# Mutating a minibinder against a STAS/SEC14 domain-containing protein

The target was a STAS/SEC14 domain-containing protein from *Aliiglaciecola*.

Target sequence: MSYRITVKDNLLHLQYIGYVNGLQVMQVINDPGFLPNLKKVDRAIFDFSNTDEVDLSFEEVKSFGTLGMVESNFIDSLHIIIILSSEAGRARAQHYVDATGTGKWKFDLVLTMQEAMQCFEK

Starting binder: MKKRRFALLMIRAFIKIFFWLIEDNPDEAREFEADFLENEGSGNFVKSIENFFINAKKFFKKEKDKYKEDFKEFFKVFKEFAKEVIEEEKEEKQ

Structure prediction before any mutation:
């Protein structure tokens, strides 16, 4: 289980690899390569497409969304695409979007990188 | 046990939001984080959460008008979550 954060062309790409749990997501949020760079870009991809298992409870996801709510007061307009590991994860990802709040960040939930790049062309 | 570590990382994430996004002041972030780590080293989760609220309350008294509105909503939500975790920890110690 690992993750990689890359920033290029006004886009932060956060990729999770293998097994993902709530502690790993919290470690990403605490990584100095995440929030400072997220503030500098207009677009982000939270990419779960290369994961074997996503072990996140709805309670943990609510916590991530609550942190996102606070972050959105200090990070201007941001378009976040979440690439799901599978369609089964859509409800959990929507729960994160709901907990972050409305109107400050734009979200799209997709299944592939191709779909993610198409969202940015809208 | 996993909930305990999760809650502590959530507190640390909040501290980092404050200093990375709002203050952009690494020295103050290090000082606040150092104070939290000193209290966390007690090894007692309930005490660590209590000390976090004491330090945050003291901080807001000092910076009351500057940051009050920006953090009210977070503290409201986190306080409710932390109470549930603390109550679960107490029940597990029976």

All structures and binding changes described here were computational predictions, and none was checked by measurement.

## 1. L9F, A13Q, I17M

With L9F, A13Q and I17M, the variant was inferior by the score to the starting design. In binder helix 1, L9 had rested on target M26, A13 on L67, and I17 on L67, V70 and E71. The variant could not be placed reliably, so its contacts were unknown. Larger side chains at positions 9 and 13 may have crowded a close fit.

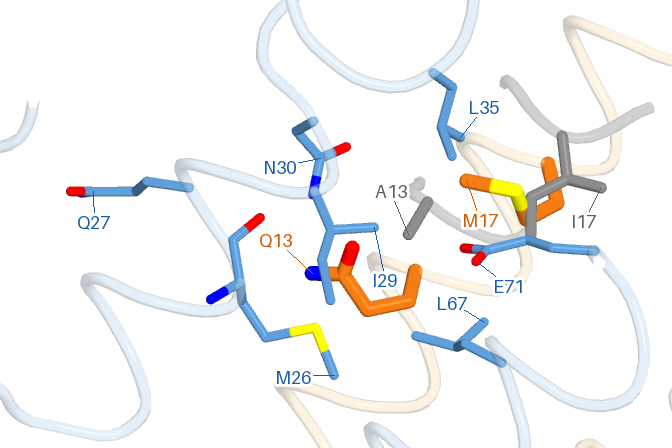
I17M and A13Q laid onto the earlier pose, with old side chains gray, new ones orange, and target residues, including N30 and L67, blue. These views use one predicted model apiece and draw its polar contacts as dashes; a bond that most other predictions lack is treated as absent in the text.

## 2. F14R, D70R

After F14R and D70R, the modelled interface deteriorated sharply. Binder F14 had only grazed target L67, and D70, in binder helix 4, had lacked a steady partner. No dependable complex emerged, and those sparse contacts did not explain so large a loss.

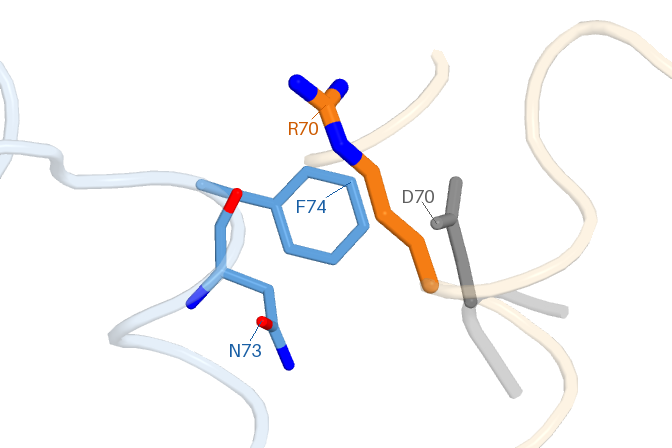
D70R beside target N73 and F74.

## 3. R12H, A13Y

R12H with A13Y proved inferior by the score. Binder R12 had brushed target N30, while A13 had hydrogen-bonded to N30 through its backbone and touched target L67. The new arrangement was uncertain, but a tyrosine ring plausibly needed more room than the alanine site offered.

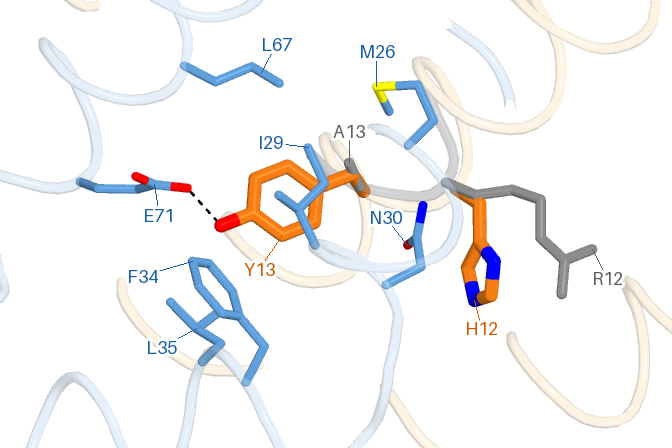
A13Y and R12H near target N30, L35 and L67.

## 4. L9V, I22E, F74E

Combining L9V, I22E and F74E made the modelled interface deteriorate greatly. Binder L9 had met target M26, binder I22 target F74, and the binder's own F74 target L67 and V70. No reliable pose remained. Burying carboxylates against nonpolar groups is costly, making the glutamates plausible culprits, though the shorter valine could also have mattered.

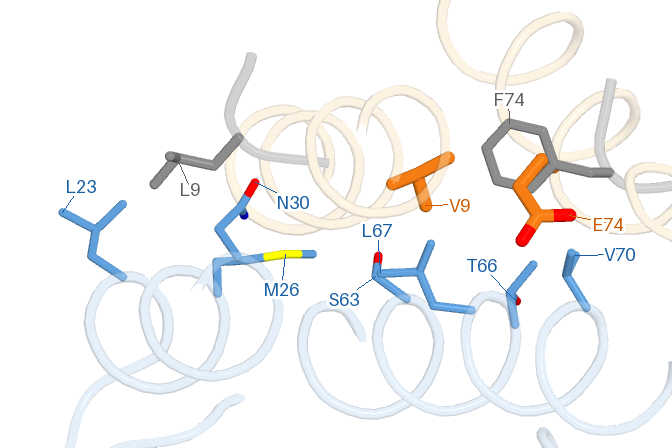
L9V and F74E laid onto the earlier pose, near target M26, L67 and V70.

## 5. L9Y, K16A, I22M

The variant carrying L9Y, K16A and I22M was far inferior by the score. Binder K16 had hydrogen-bonded to target N30, which an alanine side chain cannot do, and the other mutations reshaped residues facing target M26 and F74. Without a trustworthy pose, the cause stayed open.

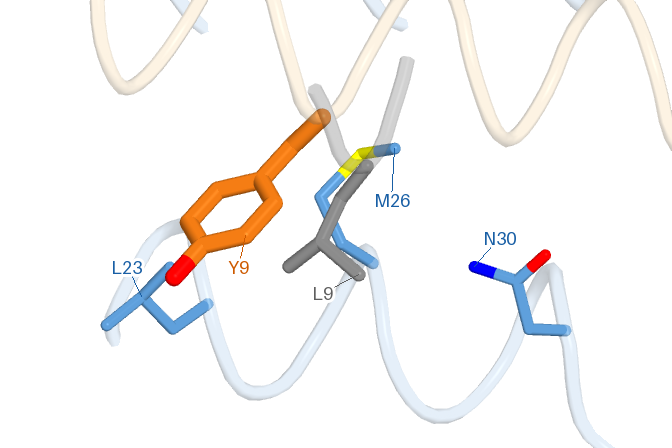
L9Y beside target L23, M26 and N30.

## 6. F6Y, W20L, E73S

F6Y, W20L and E73S brought a steep deterioration in the modelled interface. Binder F6 had nestled among target G22, M26, E60, S63 and F64, where an added hydroxyl might not fit. Binder W20 had covered a patch including target P32, L35 and P36, and E73 had touched target M69. Both became smaller, perhaps sacrificing packing, although the variant's placement was unresolved.

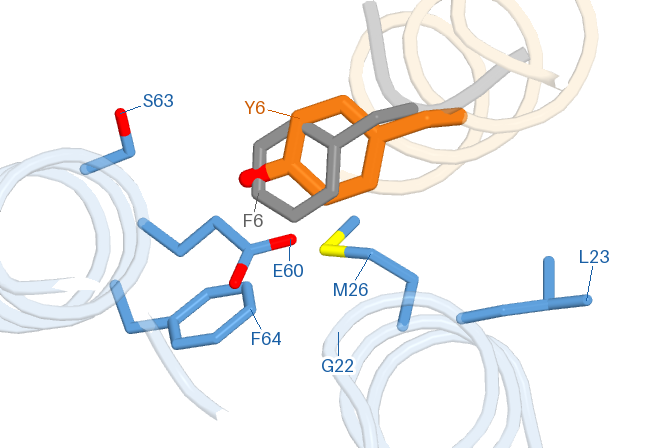
F6Y among target G22, M26, E60, S63 and F64.

## 7. A13S, K16R, I17K

Together, A13S, K16R and I17K were much inferior by the score, leaving the starting design as the running best. Binder A13 and I17 had both contacted target L67, with K16 bonded to target N30. No convincing pose was found; polar groups, especially a charge at position 17, probably suited the leucine surface poorly.

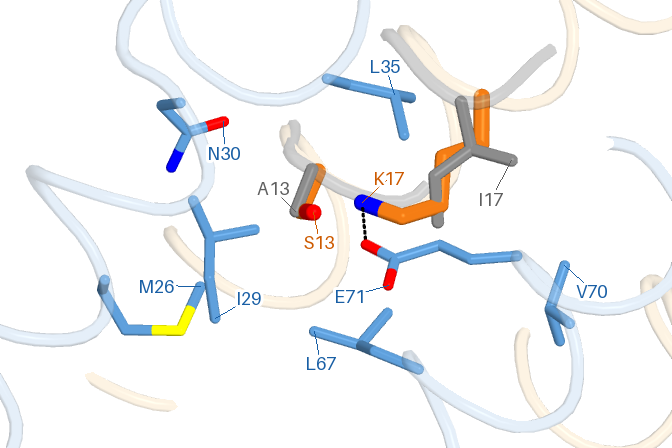
I17K and A13S near target N30, L67, V70 and E71.

## 8. R12K, K16N, F74A

With R12K, K16N and F74A, the modelled interface improved, and this variant became the running best. Binder K12 settled against target N30, which arginine had only brushed, and N16 kept a hydrogen bond to it. A74 gave up the ring's packing on target L67 and V70, but binder M10 and F14 now engaged L67, and binder D70 formed a salt bridge with target K104. Removing the ring may have let helix 1 seat better, though no mutation was tested alone.

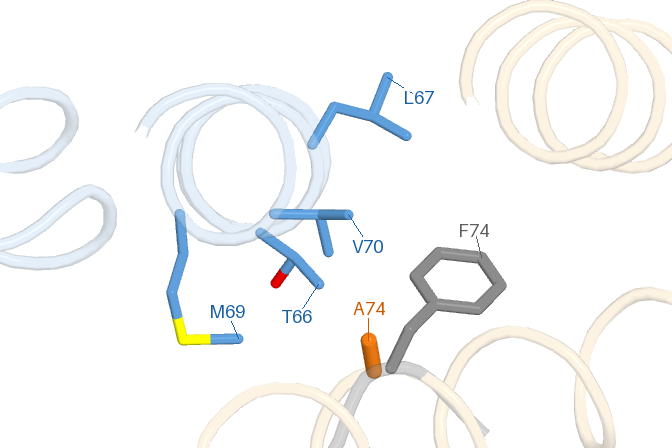
F74A opposite target T66, L67, M69 and V70.

## 9. I17K, L21A

I17K plus L21A was far inferior by the score to the new running best. Binder I17 had lain against target L67 and E71, and L21 against target K39, E71, F74 and I75. The variant had no reliable placement, consistent with charging one hydrophobic anchor while truncating another.

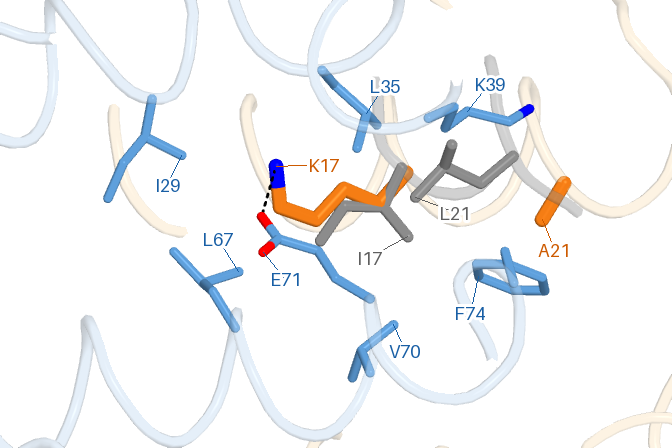
I17K and L21A near target K39, L67, E71 and F74.

## 10. W20F, D70I

W20F and D70I gave a design superior by the score, and both were carried forward. Binder F20 kept target P36 but lost L35. I70 exchanged aspartate's hydrogen bond to target N73 and salt bridge to K104 for packing against target N73 and F74, suggesting that this patch welcomed a nonpolar partner. Farther along helix 4, binder F81 reached target E59, while binder E84 came close to that same negative charge.

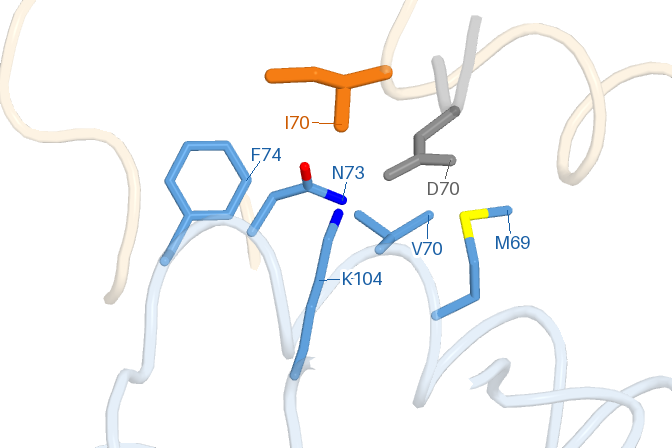
D70I among target M69, N73, F74 and K104.

## 11. R5K, E23M, E84T

Following R5K, E23M and E84T, the modelled interface deteriorated markedly. Binder K5 still touched target L23, and T84 removed the like-charge pairing with target E59. M23 lost a salt bridge to target K39, although binder D24 took it over. Helix 4 also lost contacts with target M69 and F74, which may have mattered, but these mixed changes did not clearly explain the large drop.

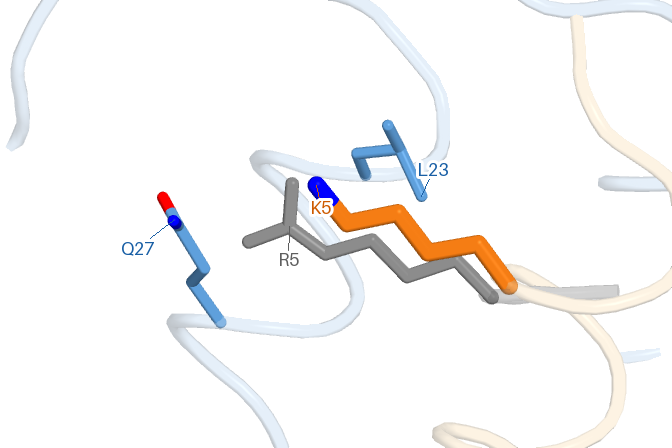
R5K beside target L23 and Q27.

## 12. F14I, N16R, L37A

F14I, N16R and L37A left the variant greatly inferior by the score. Binder F14 had leaned on target L67, and N16 had hydrogen-bonded to target N30; L37, in binder helix 2, had no steady target contact. With no dependable pose, a disturbed interface could not be distinguished from a disturbed binder fold.

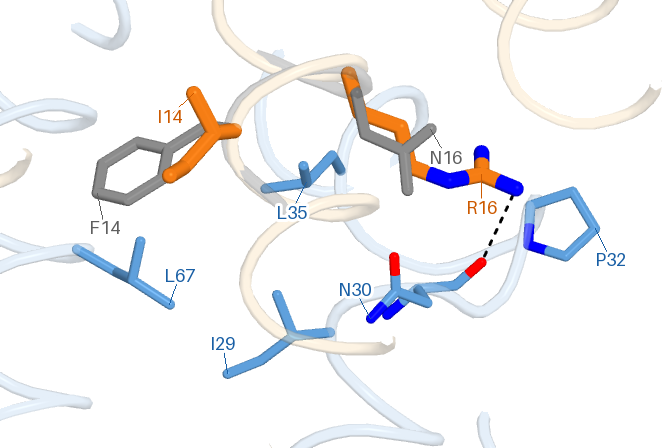
N16R and F14I near target N30, L35 and L67.

## 13. K2Y, L21A

When K2Y was paired with L21A, the modelled interface deteriorated severely. Binder Y2 kept lysine's contact with target L23 and added packing on N21 and hydrogen bonds to E60 and the G22 backbone. Binder A21, however, retained only target F74, losing L35, K39, E71 and I75. Emptying that site probably outweighed any gain from tyrosine.

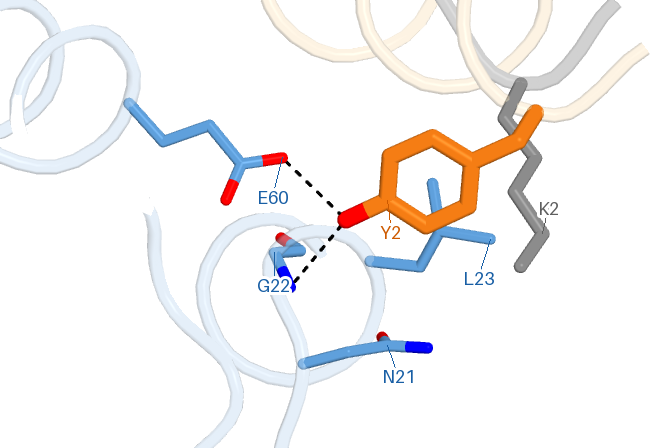
K2Y beside target N21, G22, L23 and E60.

## 14. I22M, I70A, F81L

The I22M, I70A and F81L variant was far inferior by the score. Binder M22 still met target F74, but A70 touched target V70 instead of N73 and F74, and L81 no longer reached target E59. Binder F71 also lost target V70. The smaller side chains seemed to loosen helix 4's packing.

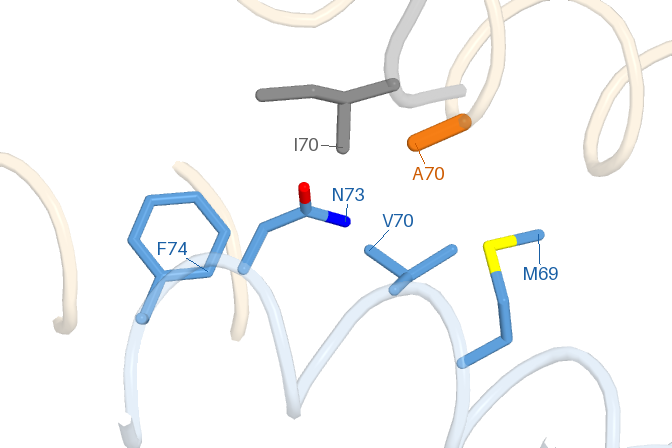
I70A near target V70, N73 and F74.

## 15. K2Y, E63H, E84K

K2Y, E63H and E84K improved the modelled interface, and all joined the running best. Binder Y2 went beyond lysine's contact with target L23, also packing against N21 and E60 and hydrogen-bonding to E60 and the G22 and L23 backbones. Binder K84 turned the like-charge pairing with target E59 into a salt bridge, while H63, in binder helix 3, made no steady contact. Either new interaction could have helped, this time with binder L21 intact.

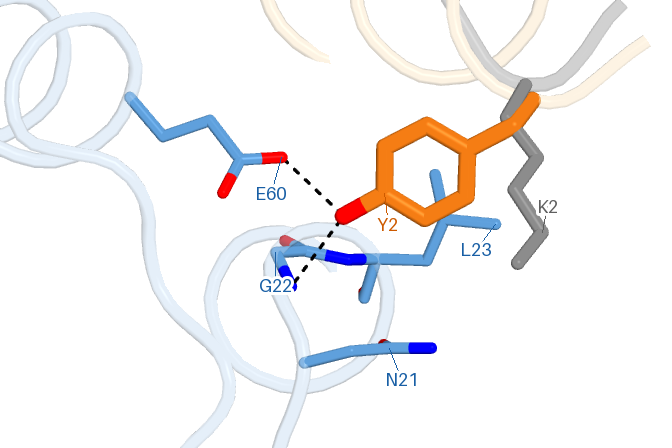
K2Y with target N21, G22, L23 and E60.

## 16. K12L, N16R, N55K

K12L, N16R and N55K produced a variant much inferior by the score. Binder L12 only skimmed target N30, R16 bonded to that residue's backbone, and K55 had no steady target partner. Binder L21 lost its backbone hydrogen bond to target K39, and helix 4 lost contacts with target T66 and E59. The long arginine may have shifted the binder, though it was never tested alone.

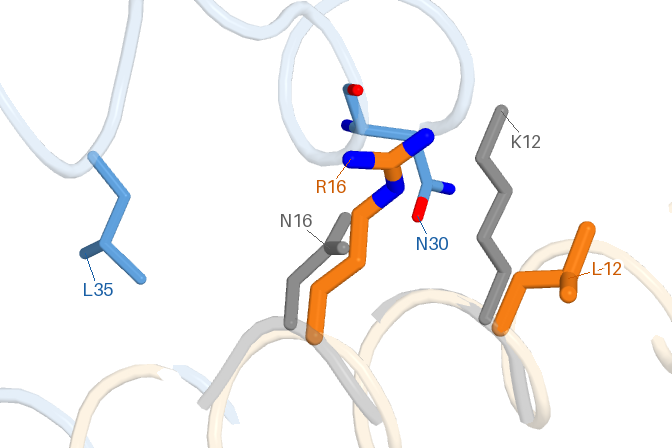
N16R and K12L near target N30 and L35.

## 17. Y2R, I22F

Under Y2R and I22F, the modelled interface deteriorated substantially. Binder R2 replaced tyrosine's packing and hydrogen bonds with salt bridges to target D55 and E60. Binder F22 lost target F74, and neighbouring L21 lost target L35 and K39, although binder F20 picked up K39. The new charge pairs apparently could not offset lost packing at both ends of helix 1.

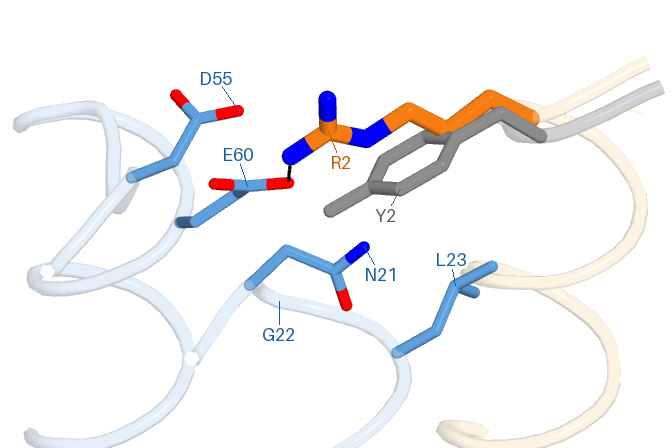
Y2R near target L23, D55 and E60.

## 18. L21A, K68Y

L21A with K68Y was far inferior by the score. Binder position 68 had no steady contact before or after. Binder A21 again kept only target F74, and binder I22 lost its contact with that ring, making the missing leucine the likelier cause.

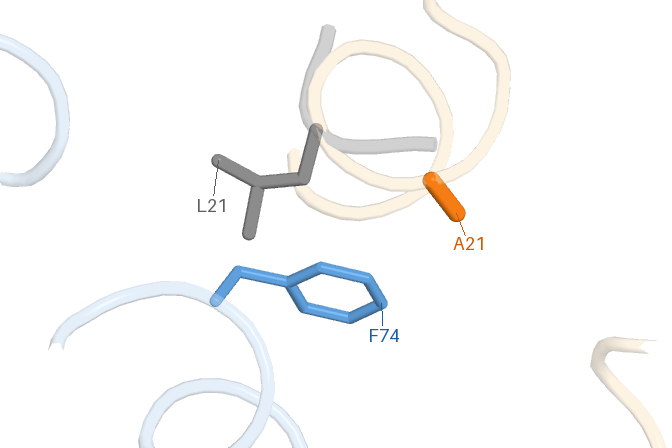
L21A beside target F74, with the old binder laid onto the new pose.

## The resulting design

Variant 15 was the overall best, far superior by the score to the start, with a confidently predicted interface. It carried K2Y, R12K, K16N, W20F, E63H, D70I, F74A and E84K.

Final binder: MYKRRFALLMIKAFINIFFFLIEDNPDEAREFEADFLENEGSGNFVKSIENFFINAKKFFKKHKDKYKEIFKEAFKVFKEFAKKVIEEEKEEKQ

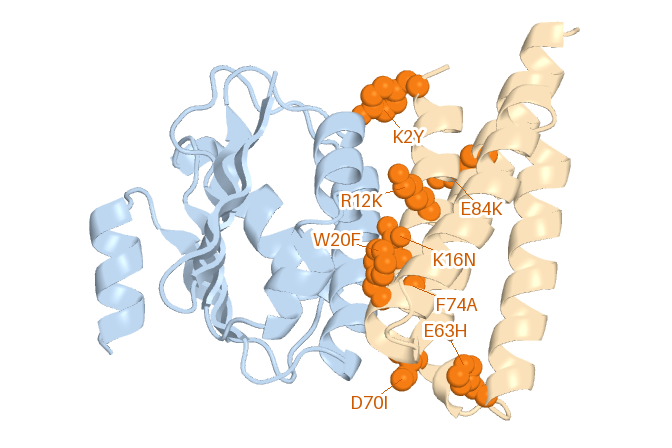
The final complex, with the target pale blue, the binder pale orange and side chains that differ from the start as orange spheres.

## What the predictions favored

Binder helix 1 carried most of the interface, and the predictions favored a hydrophobic face along it: F6, L9 and M10 around target M26, small A13 and aromatic F14 against target L67, I17 on target V70, and F20 on target P36. Binder L21, reaching target L35, K39, E71, F74 and I75, had particularly consistent support, with I22 beside it on target F74. Polar contacts came from binder Y2, near target G22 and E60, and compact N16, which joined K12 at target N30.

On helix 4, the favored combination was nonpolar I70 against target N73 and F74, small A74, aromatic F81, and positive K84 opposite target E59.

Because mutations always came in groups, individual preferences remained inferences. The predictions disfavored variants that truncated binder L21, charged I17, enlarged A13, put arginine at position 16, or replaced L9 or I22, and new polar contacts did not rescue designs that had lost the packing around L21.